# Nanobody mutations against a TPP-binding domain protein

The target was a thiamine pyrophosphate enzyme TPP-binding domain-containing protein from Acidobacteriota.

Target sequence: MTRAESIALALSLLGEGDIVVAADGAISREAYRALDRARTFYMLGSMGQVASIALGLAMTRPERIVALDGDGNLLMGFGGLAMVGGLKPANLYHLVLDNGCYATTGGQPALSRMVDLAAAATGAGYKWARRCLSGGDARAAIESWLAARGPALLDLEVTGEDPEPAPRVPMTPEEMATRARAALAVR

Starting nanobody, numbered sequentially along the chain: QVQLQESGGGLVQPGGSLRLSCAASGFTFSDDAMSWVRQAPGEGREWVSRILASGRNKYYADSVKGRFTIARDNVKNTLYLLMDSLKSDDTAVYYCARRTLDLKSIKVLDYWGQGTQVTVSS

Here is the predicted structure of the unmutated complex.
């Protein structure tokens, strides 16, 4: 599955009360196109922050918190794994859409291929961490991940290209913040 | 042709129980997440519960947790909602909903049944 297809699949399997935090850039755009939800929060202009924001929500709220992250974005904020693993929020579910982003940068080594993100999450203290290869059953992996006790990380390998790029999310960071306050005021 | 047919609604006293059913046809039922959604008179639609394809992952609105149980039978292509400890606030038309991923548009789509009336009154 492509990144966009995998995001759409994951969103299709969530509960309506789930809170989603989507990484800046293509992941936010693809999440918005697939299924915009009142409780989906797009990290517009905030790189490397997905795990930290999701952790803050998970520590202060009872809902399931779903982080849609990229392998490059997670590596940029790698200390977030240690914080999540150490604090062990049972309601945090971390999906890493792993495209090997550094493998396509002129032959540079792919850090996501040199660092086993599932093994790193297990070592950091995650209760459940798995990798699903691109030839694997993505639906079964996502369902197993959502059935696990958190903190749970799924490193999902994505492949291929989407036919057309997703358009920009049609809201400003201020509008996103206003939506987040309103949505989080409702239990 | 996709068809969702709800049944099992009716009139019940507060504290009573009902079992709703949704017969599904025209698609591979075992591939899709299924939901119950309700609409009270003069209100918008309120999501009630969701169950994933395998039947293992179940989700509930806070207003029904501990009182309602969602289940599915992938052999009989039937979705269920077991409602216990019913309250007047549970009075609504209850809809079965199919959620599917359209890979062509890369969008999540929902399909709805016709609904069954549940009335809780003394």
């Amino acid at each position: 599955m492509t990144r966009a297809e995998s995001i759409a699949l994951a969103l299709s399997l969530l509960g309506e009360g789930d809170i989603v935090v989507a990484a800046d850039g293509a992941i936010s755009r693809e999440a918005y196109r697939a299924l915009d939800r009142a409780r989906t929060f797009y990290m517009l202009g905030s790189m490397g922050q997905v795990a930290s924001i999701a952790l803050g929500l998970a520590m202060t709220r009872p809902e399931r918190i779903v982080a849609l992250d990229g392998d490059g974005n997670l590596l940029m904020g790698f200390g977030g794994l240690a914080m999540v693993g150490g604090l062990k929020p049972a309601n945090l579910y971390h999906l890493v859409l792993d495209n090997g982003c550094y493998a396509t940068t002129g032959g540079q080594p792919a850090l996501s291929r040199m660092v086993d993100l599932a093994a790193a999450a297990t070592g950091a203290g995650y209760k459940w961490a798995r990798r699903c290869l691109s030839g694997g059953d993505a639906r079964a992996a996502i369902e197993s991940w959502l059935a696990a006790r958190g903190p749970a990380l799924l490193d999902l390998e994505v492949t291929g290209e989407d036919p057309e790029p997703a358009p920009r999310v049609p809201m400003t960071p201020e509008e996103m913040a206003t939506r987040a306050r309103a949505a989080l005021a409702v239990r | 042709q996709v068809q969702l047919q709800e049944s099992g609604g009716g009139l019940v006293q507060p504290g009573g129980s009902l079992r709703l059913s949704c017969a599904a046809s025209g698609f591979t039922f075992s591939d899709d997440a299924m939901s119950w959604v309700r609409q009270a008179p003069g209100e918008g639609r309120e999501w009630v519960s969701r169950i994933l394809a395998s039947g293992r992952n179940k989700y509930y609105a806070d207003s029904v947790k501990g009182r309602f149980t969602i289940a599915r039978d992938n052999v009989k292509n039937t979705l269920y909602l077991l409602m216990d400890s019913l309250k007047s606030d549970d009075t609504a038309v209850y809809y079965c909903a199919r959620r599917t991923l359209d890979l062509k548009s890369i969008k999540v789509l929902d399909y709805w049944g016709q609904g069954t009336q549940v009335t809780v009154s003394s």

All structures and mutation effects here were inferred from a model's predictions of the complex, and none was measured.

## Design 1: p.Tyr59Gln

Against the starting nanobody, the first reference, p.Tyr59Gln was predicted to weaken binding greatly. Tyr59 in CDR2 had rested against target Leu14, Gly15 and Arg64, also hydrogen bonding to the arginine. Glutamine made no lasting contact, and the nanobody shifted. Binder Arg50 lost its salt bridge to target Glu16, and binder Asn57 its hydrogen bond to the target Glu143 backbone, suggesting that the ring had helped position the loop.

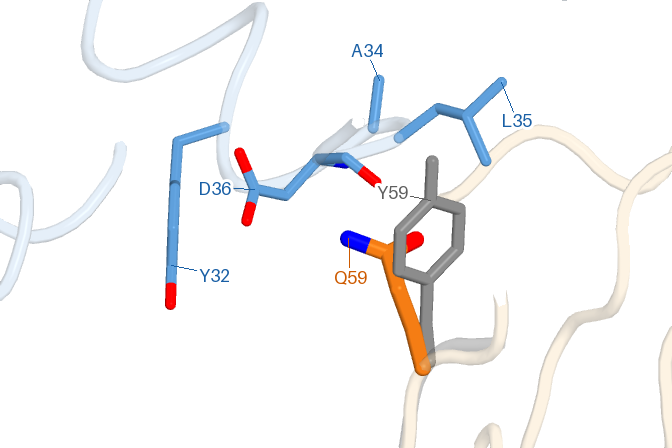
The p.Tyr59Gln site with the old binder laid onto the new pose, showing the old side chain in gray, the new in orange, and target Tyr32, Ala34, Leu35 and Asp36 in blue. These views use one predicted model apiece and draw its polar contacts as dashes; the text follows the consensus of the predictions, so the two can differ.

## Design 2: p.Arg50His + p.Arg99His + p.Leu101Ile

With p.Arg50His + p.Arg99His + p.Leu101Ile, the nanobody was far less likely to bind, by the model. Arg50 in CDR2 and Arg99 in CDR3 had both formed salt bridges with target Glu16, while Leu101 in CDR3 had touched target Ala8 and Leu9. No reliable complex emerged. Short, mostly neutral histidines would be poor partners for glutamate, though their effect could not be separated from the isoleucine's.

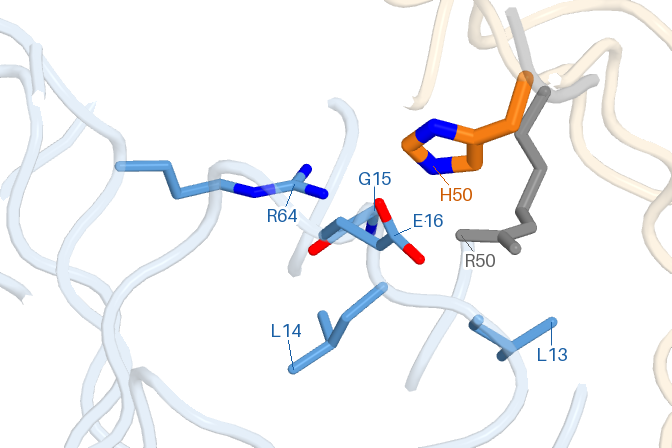
The p.Arg50His mutation beside target Leu14, Glu16 and Arg64.

## Design 3: p.Leu101Val

On its own, p.Leu101Val sharply weakened predicted binding. Leucine had covered Ala8 and Leu9 on a target helix, and the valine variant could not be placed with confidence. Valine's shorter reach may have mattered in this sequence background.

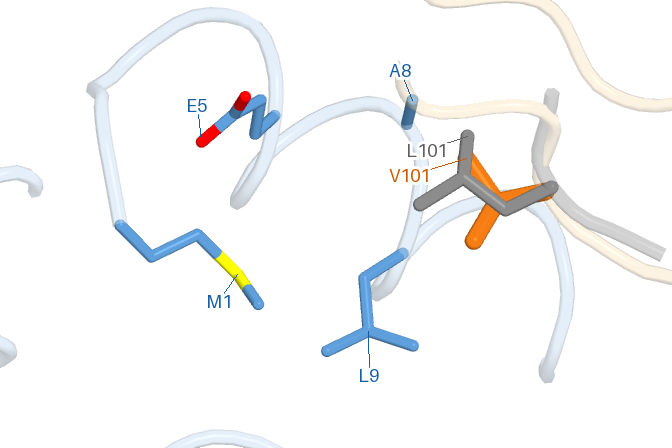
The p.Leu101Val mutation with target Met1, Glu5, Ala8 and Leu9.

## Design 4: p.Leu52His + p.Ile106Asn + p.Lys107Tyr

The model rated p.Leu52His + p.Ile106Asn + p.Lys107Tyr much less likely to bind. Leu52 in CDR2 had lain against target Leu13 and Glu143. In CDR3, Ile106 had met target Ala4 and, along with binder Lys107, target Arg33. Making two hydrophobic residues polar could have hurt, as could the added ring, but the pose was too uncertain to tell.

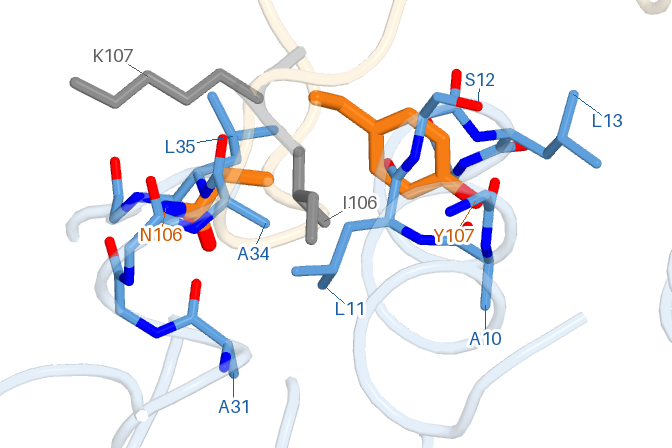
The p.Ile106Asn + p.Lys107Tyr mutations laid onto the reference pose, near target Arg33, Ala34 and Leu35.

## Design 5: p.Lys107Trp

The single mutation p.Lys107Trp was predicted to weaken binding severely. Lysine had lain alongside target Arg33 despite their like charges, whereas tryptophan yielded no dependable pose. An indole can stack on arginine, but it may have been too bulky or rigid here.

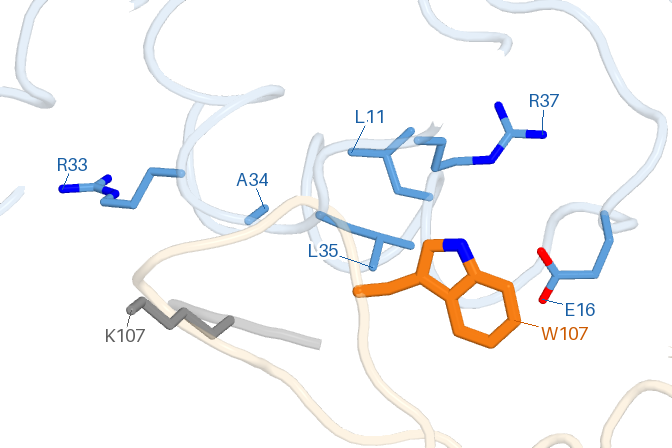
The p.Lys107Trp variant laid onto the reference pose, with target Arg33, Ala34, Leu35 and Arg37.

## Design 6: p.Asp31Tyr + p.Asn57Arg + p.Arg99Ser

Combining p.Asp31Tyr + p.Asn57Arg + p.Arg99Ser made binding far less likely, by the model. The backbone of Asp31 in CDR1 had hydrogen bonded to target Arg139, binder Asn57 had bonded to the target Glu143 backbone, and binder Arg99 had engaged target Ser12 and Glu16. The variant had no trustworthy placement. Serine could not replace a salt bridge, although the two larger side chains may also have contributed.

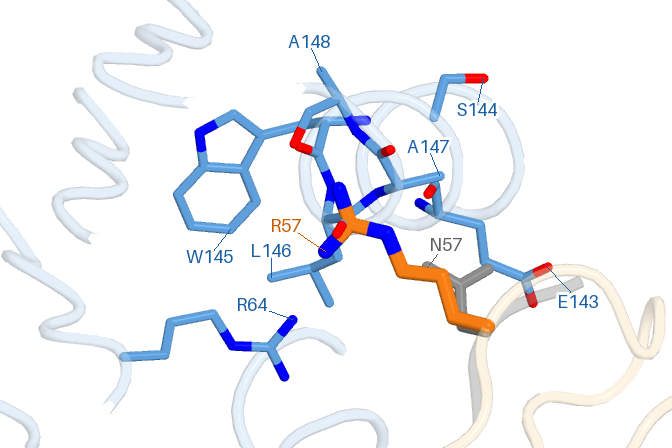
The p.Asn57Arg mutation laid onto the reference pose, near target Glu143, Leu146 and Ala147.

## Design 7: p.Tyr59Val

Predicted binding fell steeply with p.Tyr59Val. Valine kept none of tyrosine's contacts with target Leu14, Gly15 and Arg64. Binder Arg50 gained contacts with target Leu13 and Leu14 but lost its salt bridge, and binder Ser54 and Asn57 lost hydrogen bonds to target Glu143. A small hydrophobic group apparently supported CDR2 no better than glutamine had.

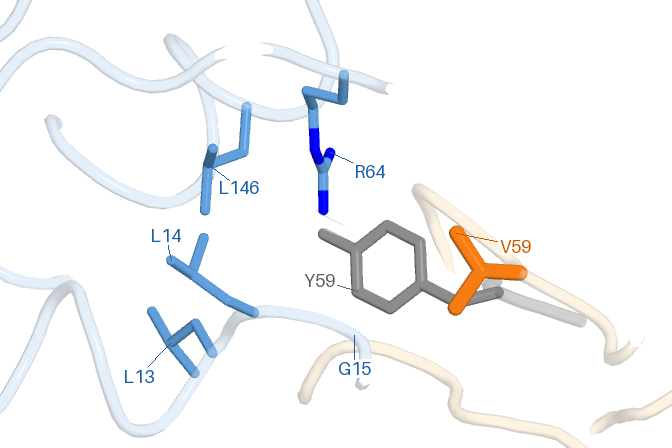
The p.Tyr59Val mutation facing target Leu13, Leu14, Gly15 and Arg64.

## Design 8: p.Leu101Met

The p.Leu101Met design was much less likely to bind, by the model. Methionine preserved hydrophobicity opposite target Ala8 and Leu9, but exchanged a branched side chain for a flexible one. Shape may have mattered, though the uncertain pose left no new contacts to inspect.

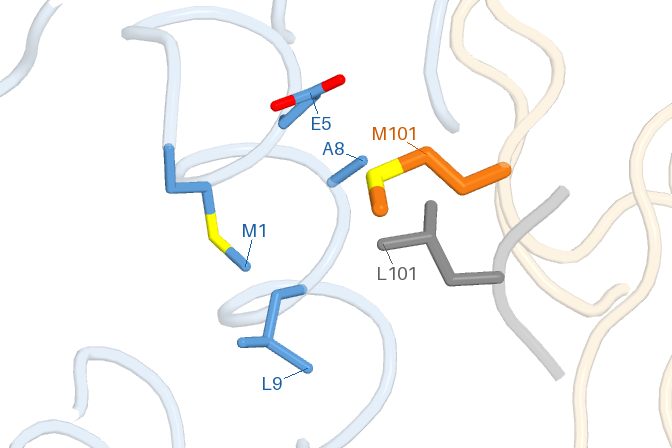
The p.Leu101Met mutation beside target Glu5, Ala8 and Leu9.

## Design 9: p.Asp32Glu

In CDR1, p.Asp32Glu was predicted to strengthen binding, and this design became the reference. Neither aspartate nor glutamate touched the target consistently. However, the backbones of binder Ala53 and Ser54 gained hydrogen bonds to target Glu143, so the longer side chain may have acted indirectly, by adjusting how the neighboring CDR2 sat.

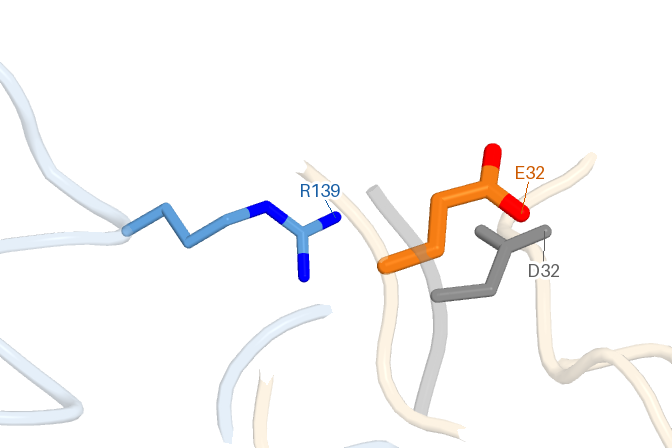
The p.Asp32Glu mutation with target Arg139.

## Design 10: p.Ile106Gln

Adding p.Ile106Gln left predicted binding about the same, and it was not kept. In the reference, isoleucine touched target Ala4, Glu5, Arg33 and Asp162. Glutamine retained only the arginine but added a hydrogen bond to it, which plausibly offset the lost packing.

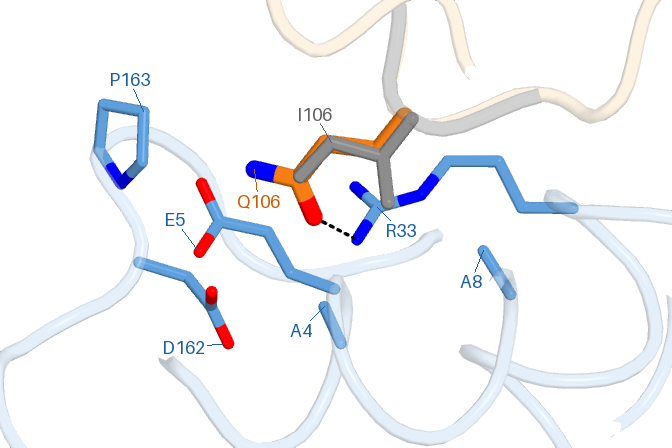
The p.Ile106Gln mutation among target Ala4, Glu5, Arg33 and Asp162.

## Design 11: p.Ser105Thr

By the model, p.Ser105Thr made the nanobody more likely to bind, and it joined p.Asp32Glu in the reference. At this CDR3 position, both residues only grazed target Arg33. Elsewhere, binder Arg50 added close packing against target Glu16. Threonine's branching may have steadied the loop, but the local contacts did not explain the gain.

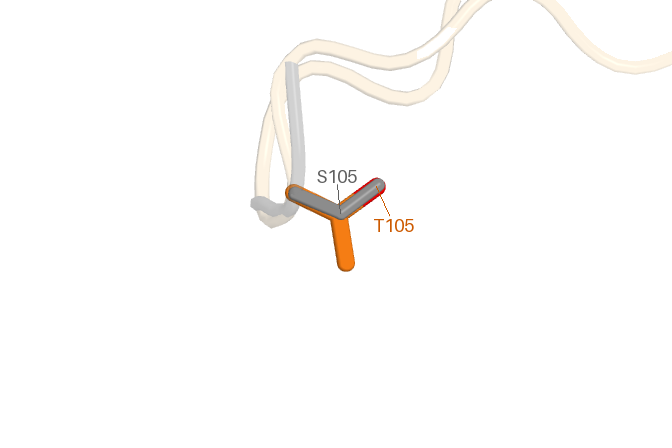
The p.Ser105Thr mutation, with no target residue near enough to draw.

## Design 12: p.Ala33Pro + p.Asn57Val + p.Leu101Val

Together, p.Ala33Pro + p.Asn57Val + p.Leu101Val were predicted to strengthen binding, and all three were carried forward. Ala33 in CDR1 had only brushed target Ser12, Leu13 and Arg139, whereas proline settled against Leu13, as did binder Tyr59. Binder Val57 kept contact with target Ala147 but gave up asparagine's hydrogen bond. Binder Val101 reached target Ala8 but no longer Leu9.

Better hydrophobic cover of target Leu13 was a plausible cause, although no single mutation could be credited. Since p.Leu101Val alone had been very damaging in the starting sequence, its effect seemed to depend on, or be outweighed by, the other changes.

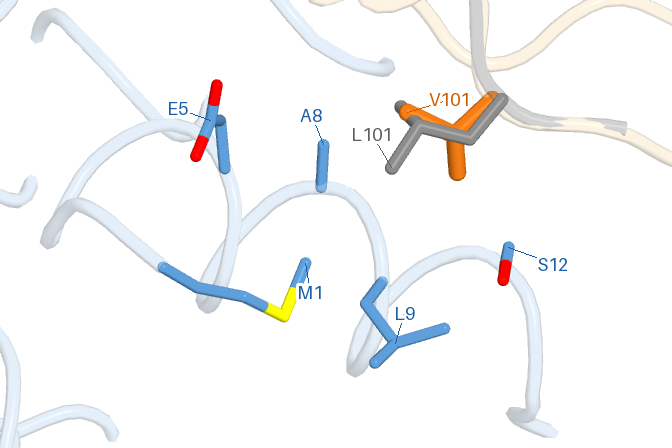
The p.Leu101Val mutation near target Glu5, Ala8, Leu9 and Ser12.

## Design 13: p.Ser54Tyr + p.Val101Tyr + p.Ile106Met

The set p.Ser54Tyr + p.Val101Tyr + p.Ile106Met weakened predicted binding and was dropped. Binder Tyr54 leaned on target Ala140 and Glu143 and kept its backbone hydrogen bond, but serine's side-chain bond to that glutamate was gone. Binder Tyr101 touched target Glu5, Ala8 and Leu9 and hydrogen bonded to Glu5, while binder Met106 matched isoleucine's partners. The broader contact perhaps failed to repay the lost serine bond or the cost of fitting larger side chains.

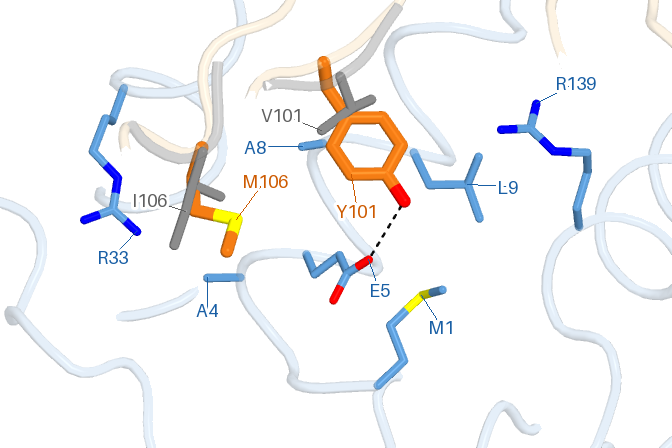
The p.Val101Tyr + p.Ile106Met mutations with target Ala4, Glu5, Ala8, Leu9 and Arg33.

## Design 14: p.Tyr59Glu

With p.Tyr59Glu, binding became far less likely, by the model. The reference tyrosine spanned target Leu13, Leu14, Gly15 and Arg64, hydrogen bonding to the Leu13 backbone and the arginine. Glutamate formed a salt bridge with target Arg64 but sat close to the negative target Asp18, and binder Arg50 lost its hold on target Glu16. One new ion pair apparently could not offset repulsion and the missing ring.

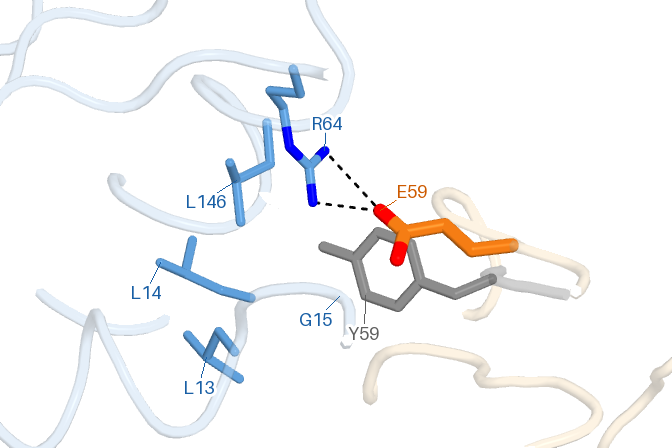
The p.Tyr59Glu mutation beside target Leu13, Leu14, Gly15 and Arg64.

## Design 15: p.Leu103His

Predicted binding was essentially unchanged by p.Leu103His, so the reference stood. Leucine in CDR3 had touched target Glu5, while histidine found no steady partner, and binder Arg50 lost its packing against target Glu16. The leucine contact therefore seemed to contribute little.

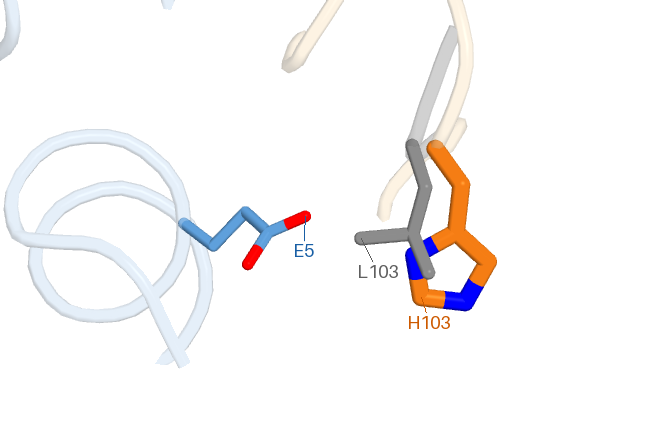
The p.Leu103His mutation with target Glu5.

## Design 16: p.Arg99Lys

The p.Arg99Lys mutation was predicted to weaken binding. Lysine still lay against target Ser12 but did not form the salt bridge with target Glu16. Positive charge alone appeared insufficient, probably because the bridge needed arginine's longer reach and broad guanidinium group.

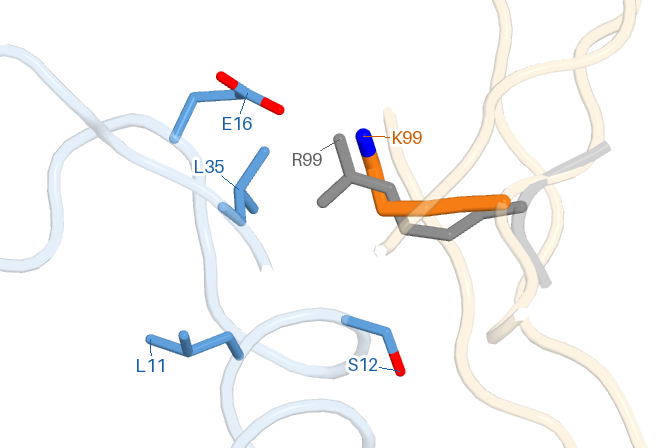
The p.Arg99Lys mutation near target Leu11, Ser12, Glu16 and Leu35.

## Design 17: p.Tyr59Ile

The model judged p.Tyr59Ile far less likely to bind. Isoleucine touched only target Gly15 and could not make tyrosine's hydrogen bonds, and binder Arg50 no longer packed against target Glu16. As with the other replacements here, the likely problem was losing both a broad ring and its hydroxyl.

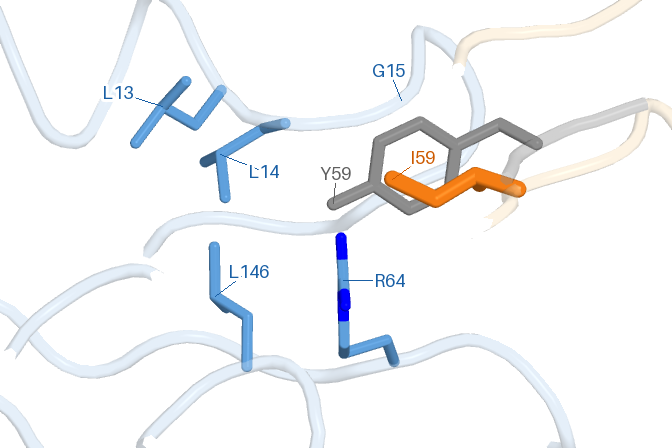
The p.Tyr59Ile mutation facing target Leu13, Leu14, Gly15 and Arg64.

## Design 18: p.Asp31Ser + p.Val57Ile + p.Thr105Lys

The p.Asp31Ser + p.Val57Ile + p.Thr105Lys design was about as likely to bind as the reference, by the model, and was not adopted. Binder Ser31 kept the backbone hydrogen bond to target Arg139 but lost the salt bridge that aspartate made in the reference. Binder Ile57 extended beyond target Ala147 to Glu143 and Leu146, and binder Lys105 still only skimmed target Arg33. The backbone bonds from binder Ala53 and Ser54 to target Glu143 disappeared, so gains and losses may have cancelled.

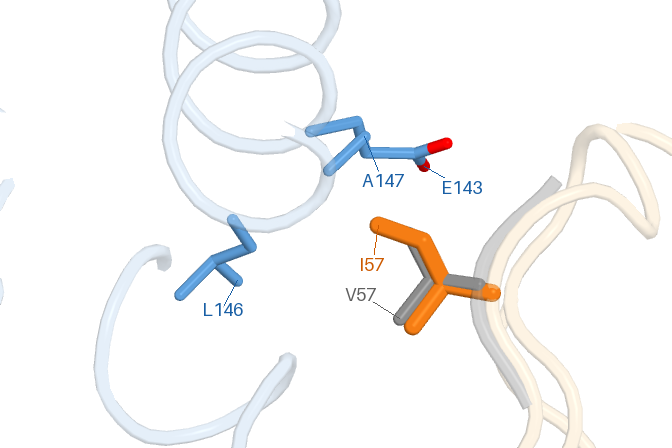
The p.Val57Ile mutation with target Glu143, Leu146 and Ala147.

## Overall: p.Asp32Glu + p.Ala33Pro + p.Asn57Val + p.Leu101Val + p.Ser105Thr

Design 12 was the best overall. It had a confidently modelled interface and was predicted to bind far more strongly than the starting nanobody.

Final sequence: QVQLQESGGGLVQPGGSLRLSCAASGFTFSDEPMSWVRQAPGEGREWVSRILASGRVKYYADSVKGRFTIARDNVKNTLYLLMDSLKSDDTAVYYCARRTVDLKTIKVLDYWGQGTQVTVSS

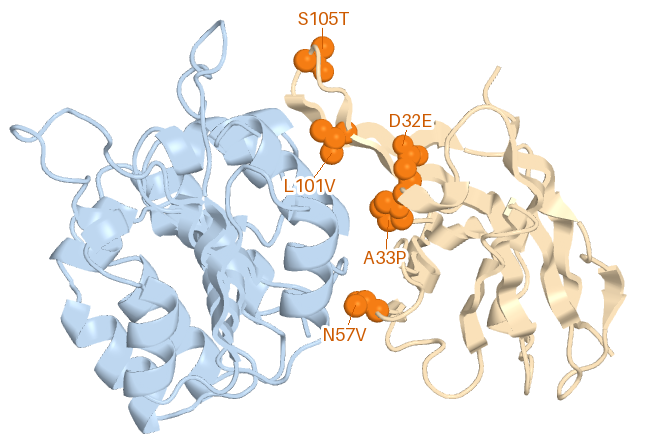
The final complex, with the target in pale blue, the binder in pale orange and the side chains that differ from the start as orange spheres.

## What the predictions favored

The clearest preferences centered on the target stretch from Leu13 to Glu16 and nearby Arg64. The predictions favored tyrosine at binder position 59, with a ring for packing and a hydroxyl for hydrogen bonds, and arginines at 50 and 99 to pair with target Glu16. Arg50 was never mutated alone, but its salt bridge vanished in several much poorer designs. Binder Pro33 and Leu52 supplied nonpolar cover for target Leu13.

On the target helices, the best design held Glu143 through hydrogen bonds from binder Ala53 and Ser54. Binder valines at 57 and 101 faced target Ala147 and Ala8, and binder Val108 paired its backbone with target Ala34. Glutamate at binder position 32 and threonine at 105 were favored despite little direct contact, while positions 103 and 106 tolerated histidine and glutamine, respectively.

The predictions argued against replacing binder Tyr59 with smaller or acidic residues, shortening Arg99 even to lysine, placing tryptophan at 107, or assuming that hydrophobic residues at 101 were interchangeable.